# Editing a minibinder against a bacterial PqqD family protein

The starting design was a 74-residue minibinder, modelled on its target, a bacterial PqqD family protein.

Target sequence: MLMLSSTVSIKHEEENYMLFDNSNGNIYKINEVSHKILSLCDGENSNENIILSLTNEFDVAKADVKKDFNDLIKILLNKQYIYDNDN

Starting design: MEEAFRALLRSPLSEEEIDDIFEIAVAVAEEFPSASAESRGLFGFEPVPLEPVARALLRGDGAAGRRLRRLLRQ

Folding the sequences together gives this model.
């Protein structure tokens, strides 16, 4: 299951979300949907559970969410901002 | 300047320093809304340019600005 790296932190106020990369020294602007994904990367949610949560909360088609989710997860894994804690 | 700010970002940050950086990063992202053209999908994930953030921090009196000035003096 997906886990947020300890070297990444997220700060938000109202509709503004920022991701701090403490490993490489970067800042990213993210949106509410990306923030929701990262909040569910706690080792207790399957990818399918995360996709269902997004579909319910943001009222979007599952096929569209699934594609965008897979694209984002690939980027986050490549940057090592998340990892798969699959024992 | 940018390299010193990266070094600051790679170090432990106090809550006050994080709040400083966040406020400036929001303003920078608003001033440069096309810095990345990644508003097409459901997910936003776009780099914030570090040099404008660092420059704005150095003009202010916040905790992150004070620490960045210290790093630049060494």
């Amino acid at each position: 299951m997906l886990m947020l790296s300890s070297t990444v932190s997220i700060k938000h106020e109202e509709e503004n979300y920022m991701l701090f990369d403490n490993s490489n020294g970067n800042i990213y602007k993210i949106n509410e949907v990306s923030h929701k994904i990262l909040s569910l990367c706690d080792g207790e949610n399957s990818n399918e559970n995360i996709i269902l949560s997004l579909t319910n909360e943001f009222d979007v088609a599952k096929a569209d969410v699934k594609k965008d989710f897979n694209d984002l997860i690939k980027i986050l894994l490549n940057k090592q901002y998340i990892y798969d804690n699959d024992n | 300047m940018e390299e010193a700010f990266r070094a600051l970002l790679r170090s432990p940050l106090s809550e006050e320093e994080i709040d400083d950086i966040f406020e400036i990063a929001v303003a920078v992202a608003e001033e440069f809304p096309s810095a990345s053209a990644e508003s097409r999908g459901l997910f936003g994930f776009e780099p914030v340019p570090l040099e404008p953030v660092a420059r704005a921090l150095l003009r202010g009196d916040g905790a992150a600005g004070r620490r960045l000035r210290r790093l630049l003096r060494q």

The binder's first helix lay against target residues 22 to 27, and its second crossed the strands bearing target K11, M18 and F20. A loop set binder L42 and F43 against the target's helices, then ran into a short strand paired with target K29.

Nothing was measured: every structure and outcome here is a computer prediction. Each mutant was built on the best design so far, the current lead, and compared with it. Edited positions always belong to the binder.

## The second helix and the loop

The first mutant changed I to Y at position 18 and F to W at position 43. I18 had touched target K11, and F43 target V33, I37, D68, F69 and L72. The pair was predicted to leave complex formation about unaffected, so the lead stood. Y18 hydrogen-bonded to target S9 and N22, while W43 bonded to the backbone of target D68 and met L72 and I75. Lost packing on target V33, I37 and F69 may have offset these gains.

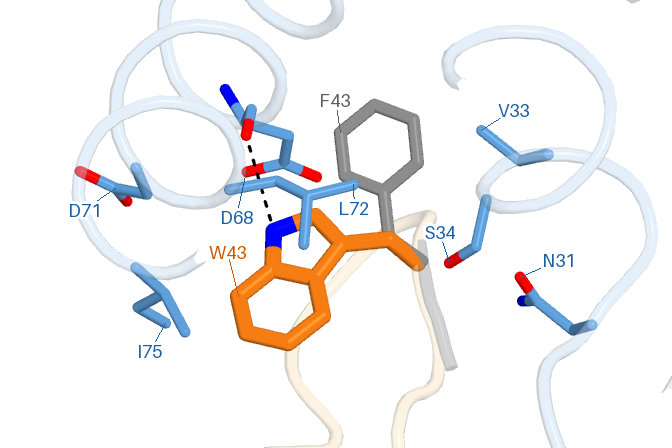
F to W at position 43 near target D68, L72 and I75, with the old side chain gray, the new one orange and target residues blue. Here and below, any dashes link polar atoms that lie close in one sampled model; the text follows the consensus of the predictions, so the two can differ.

The next mutant repeated both edits and added R to G at position 40, where arginine had made no steady contact. This yielded a binder predicted to grip more firmly, and all three edits entered the lead. G40 only grazed target D68, but its neighbor G41 gained a backbone hydrogen bond to that residue. As the only difference from the previous mutant, glycine probably helped by letting the loop settle.

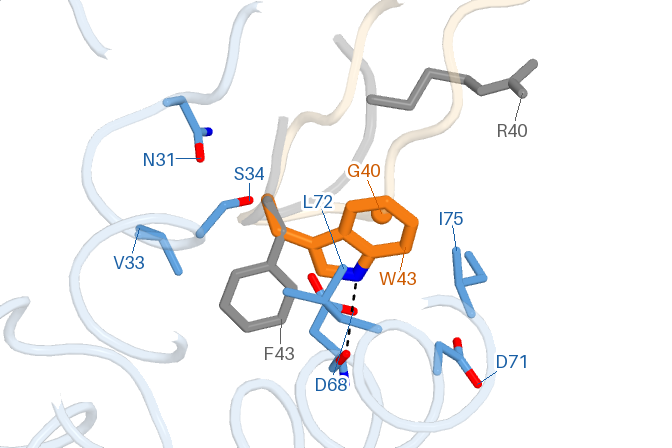
F to W at position 43 and R to G at position 40, with target D68, D71, L72 and I75.

Then came Y back to I at position 18, F to M at position 22 and L to Y at position 50. Y18 had bonded to target S9 and N22, F22 had covered target K11, H12, E13, N16 and M18, and L50 had touched target I27. The predicted binding outlook was negative. M22 kept its patch, but I18 lost the hydrogen bonds and Y50 left the target, and either loss could have mattered.

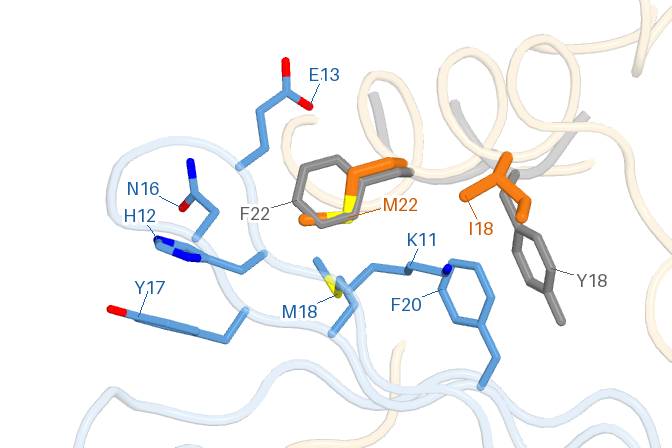
F to M at position 22 and Y to I at position 18, with target K11, E13, M18 and F20.

## The strand and the helical contacts

Another mutant changed E to R at position 23, previously without a steady partner, and F to I at position 45, which had touched target L19, Y28, I30, L76, K79 and Y81. Predicted affinity rose, and both edits were kept. R23 formed a salt bridge with target E13, and I45 rested on target Y28, I30 and L72. Binder G44 also gained a backbone pairing with target N31. Charge pairing, an easier fit for the strand, or both could have been responsible.

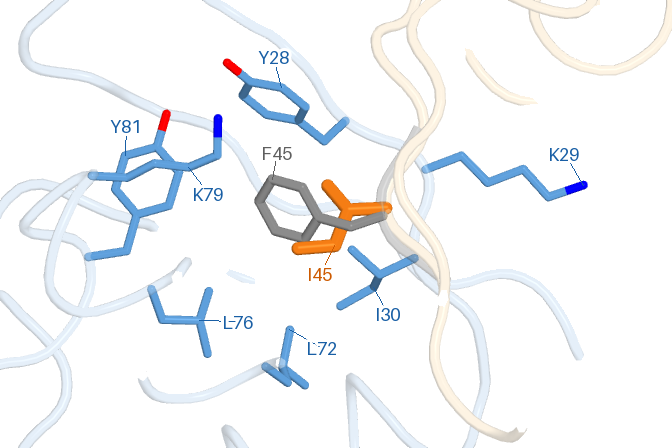
F to I at position 45, with target Y28, I30, L72 and L76.

The following edits were L to I at position 9, F to Y at position 22 and E to I at position 46. L9 had packed on target F20, G25 and I27, F22 had occupied its usual patch, and E46 had paired with the backbone of target K29. The modelled grip was far looser than before. I46 kept that pairing and Y22 added hydrogen bonds to the backbone of target E13 and N16, but I9 lost target F20 and I27. Branching nearer the backbone may have shortened its reach.

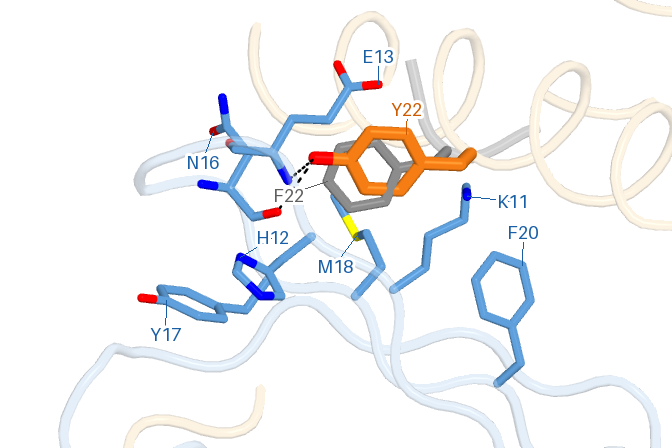
F to Y at position 22, with target K11, E13, N16 and M18.

Next were I to G at position 21, which had touched target F20, and F to R at position 22, which had spanned target K11 to M18. These edits were predicted to strongly disfavor complex formation. G21 lost contact, and R22, although bonded to target S9, sat near the like charge of target K11. Repulsion and lost packing were plausible causes, and glycine also tends to weaken helices.

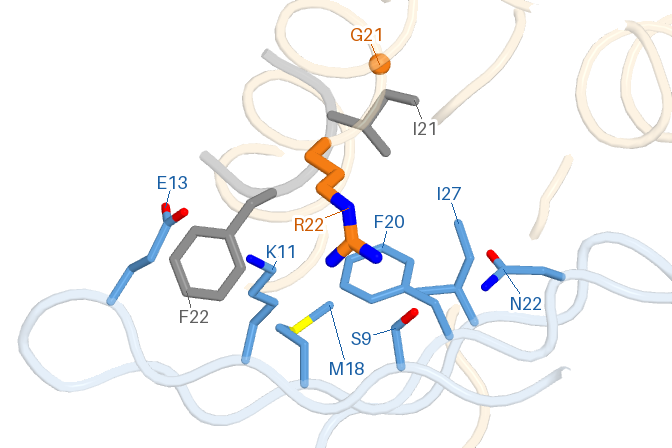
F to R at position 22 and I to G at position 21, with target S9, K11 and F20.

A further mutant combined V to L at position 26, G to K at position 41 and V to H at position 48. V26 had touched target N16 and M18, G41 had bonded to target D68, and V48 had packed on target M18, I27, Y28 and K29. The resulting binder was predicted to grip far less firmly. L26 kept its partners, but K41 lost the bond and H48 held only target I27. The polar ring may have suited that surface less than compact valine.

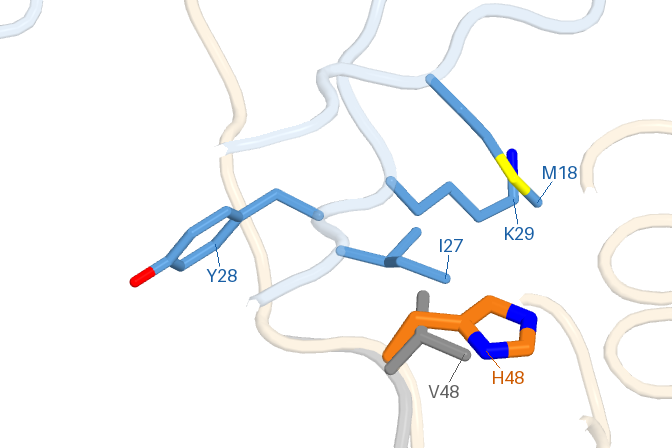
V to H at position 48, with target M18, I27, Y28 and K29.

V to R at position 26, beside target N16 and M18, was then paired with P to Y at position 47, which had rested on target Y28. The computed outlook for binding was negative. R26 added a salt bridge with target E13, and Y47 reached target N26 as well as Y28. These contacts did not explain the decline.

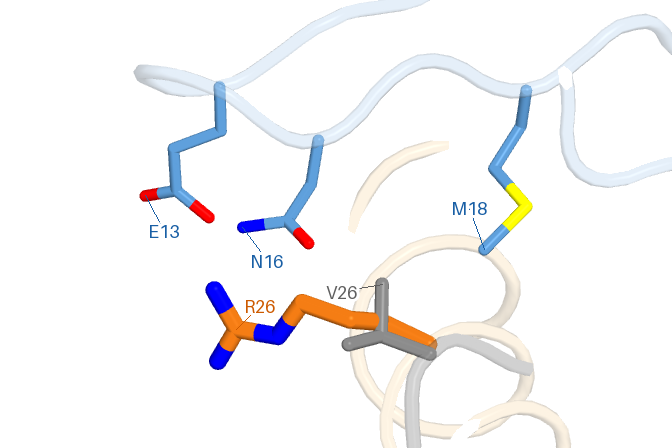
V to R at position 26, with target E13, N16 and M18.

The next mutant changed E to Y at position 38 and L to Q at position 50. E38 had formed a salt bridge with target K79, and L50 had packed on target I27. Predicted affinity fell. Y38 found no steady partner, while Q50 hydrogen-bonded to target G25 and N26, and binder R6 lost its bonds to both. The glutamine may merely have displaced existing bonds while the salt bridge was forfeited.

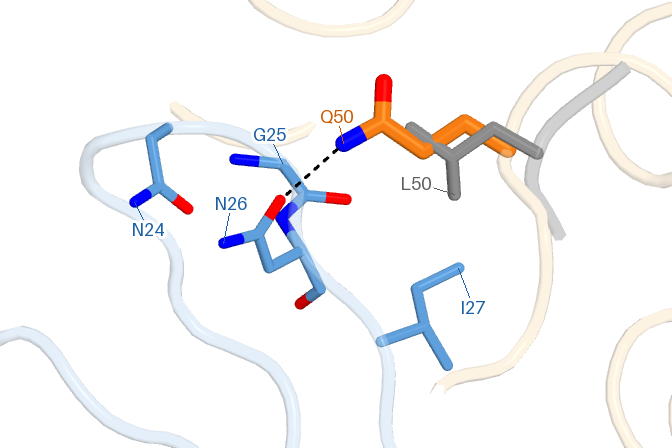
L to Q at position 50, with target G25, N26 and I27.

## The nonpolar side chains facing the target

Three edits followed: L to V at position 9, I to V at position 21 and L to N at position 42. L9 had touched target F20, G25 and I27, I21 target F20, and L42 target V33, V60, V65 and D68. The predicted grip was much looser than the current lead's. V21 kept its contact, but V9 retained only target G25, and N42 disengaged. A polar amide probably suited the cluster of valines poorly.

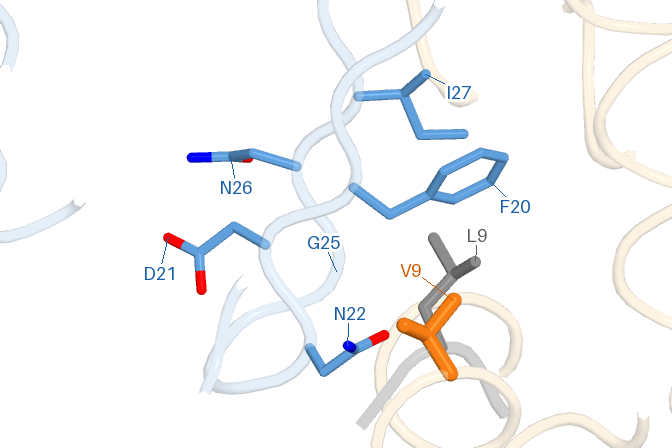
L to V at position 9, with target F20, G25 and I27.

Another mutant made L to A at position 42, facing those valines, and W to E at position 43, which had lain on target D68, L72 and I75. The model suggested that this strongly disfavored complex formation. A42 made no steady contact, and E43 merely brushed target S34 and L72. The loop had apparently lost its nonpolar anchors.

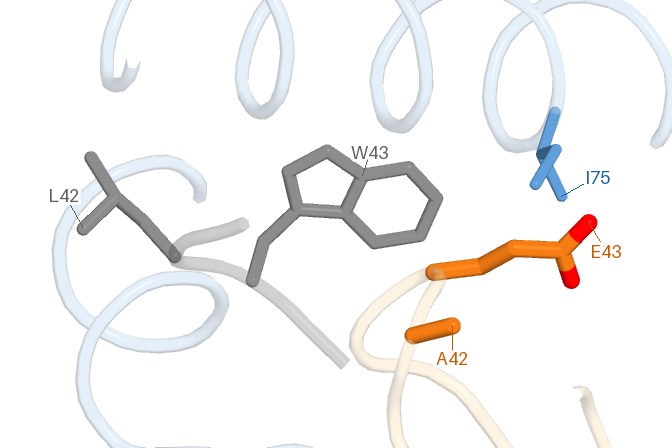
L to A at position 42 and W to E at position 43 near target I75, with the old binder laid onto the new pose.

Then came L to E at position 9, F to D at position 22 and P to Q at position 47. The old residues had touched target F20, G25 and I27, the patch from target K11 to M18, and target Y28, respectively. This yielded a binder expected to hold far less firmly. Q47 bonded to target N26, but E9 lost target F20, and D22 sat near the like charge of target E13. Charges seemed poor substitutes for nonpolar packing here.

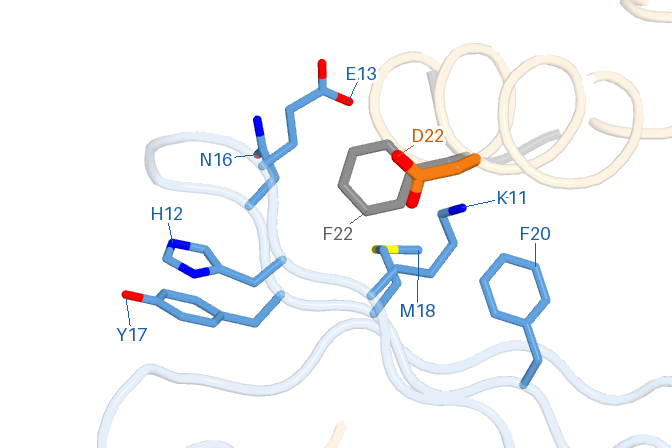
F to D at position 22, with target K11, E13 and F20.

F to Y at position 22, on that same patch, returned alongside I to D at position 45, which had touched target Y28, I30 and L72. The predicted outlook was strongly negative. Y22 again added hydrogen bonds, while D45 lost all steady contact. Aspartate likely fitted this nonpolar surface badly, though tyrosine, never tested alone, could have shared the blame.

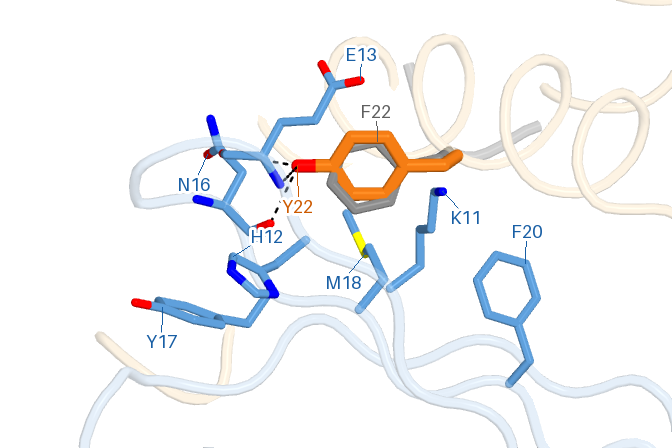
F to Y at position 22, with target H12, E13, N16 and M18.

## The loop beside target N31 and D68

G to K at position 41 was next combined with L to G at position 42. Both old residues had bonded to target D68 through their backbones, and L42 had also packed on the target's valines. Predicted affinity fell sharply. K41 made no steady contact, G42 only skimmed target N31 and D68, and binder W43 lost its hold on D68. The loop residues seemed to depend on one another.

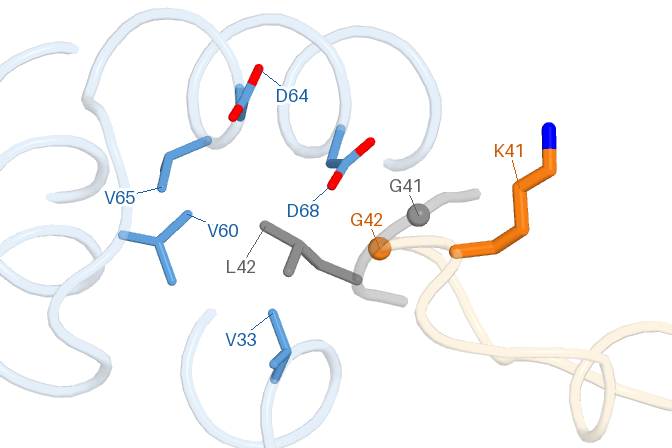
L to G at position 42 and G to K at position 41, with target V33, V60, V65 and D68.

Another mutant changed A to Q at position 4, which had no steady contact, and G to S at position 44, whose backbone had bonded to target N31 and S34. The modelled grip was tighter than before, and both edits joined the lead. Q4 stayed off the target and S44 kept the same bonds, so the contacts left the gain unexplained.

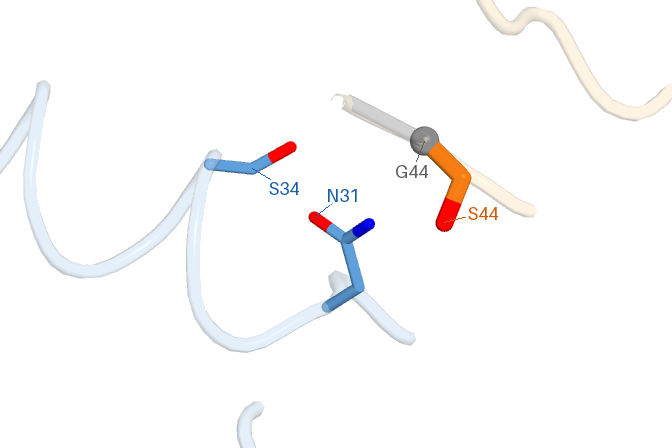
G to S at position 44, with target N31 and S34.

L to E at position 13, which had grazed target N22, then came with S to D at position 44, beside target N31 and S34. The pair was predicted to strongly disfavor complex formation. E13 in the binder made no steady contact, and D44 kept bonds to both partners but lost the backbone-to-backbone pairing with target N31. This close-fitting spot may have accommodated a charge poorly.

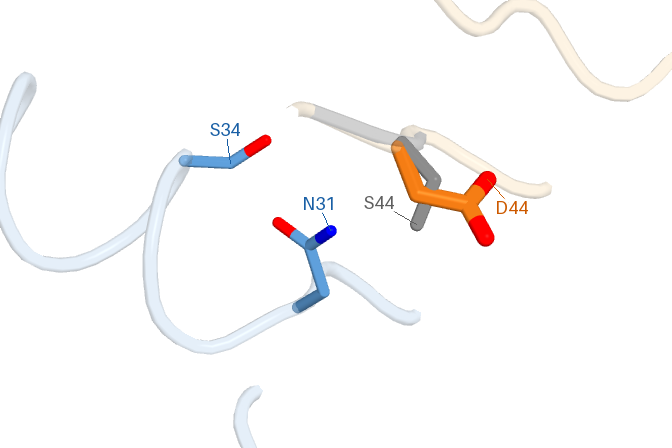
S to D at position 44, with target N31 and S34.

## The whole interface

The best design carried Q4, Y18, R23, G40, W43, S44 and I45. It was predicted to bind far better than the start, with a confidently modelled interface.

Final design: MEEQFRALLRSPLSEEEYDDIFRIAVAVAEEFPSASAESGGLWSIEPVPLEPVARALLRGDGAAGRRLRRLLRQ

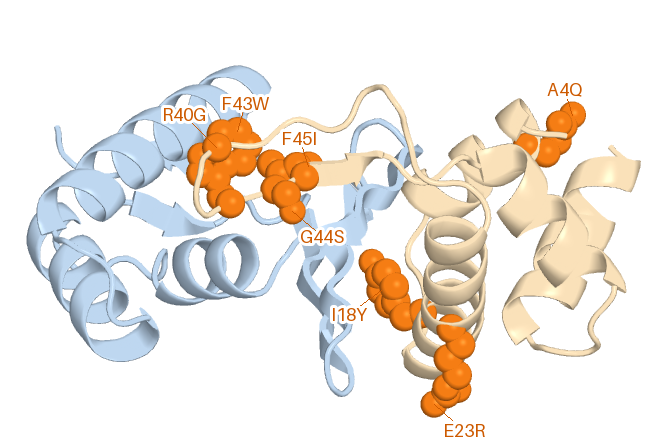
The final complex, with the target pale blue, the binder pale orange and side chains that differ from the start as orange spheres.

Most edits came in groups, so single-position preferences remain inferences. The predictions favored nonpolar anchors on the binder: leucine at 42 against target V33, V60 and V65, an aromatic at 43 against target L72, and isoleucine at 45 and valine at 48 along target I27 to I30. On the helices they favored L9 and I21 near target G25 and F20, and F22 across target K11 to M18.

Around these, the favored binder had flexible glycines at 40 and 41, a small neutral residue at 44, hydrogen bonds from Y18, and salt bridges from R23 to target E13 and from E38 to target K79. The predictions argued against shrinking the anchors, placing charges at binder positions 9, 22, 41 or 43 to 45, and trading nonpolar packing for extra hydrogen bonds.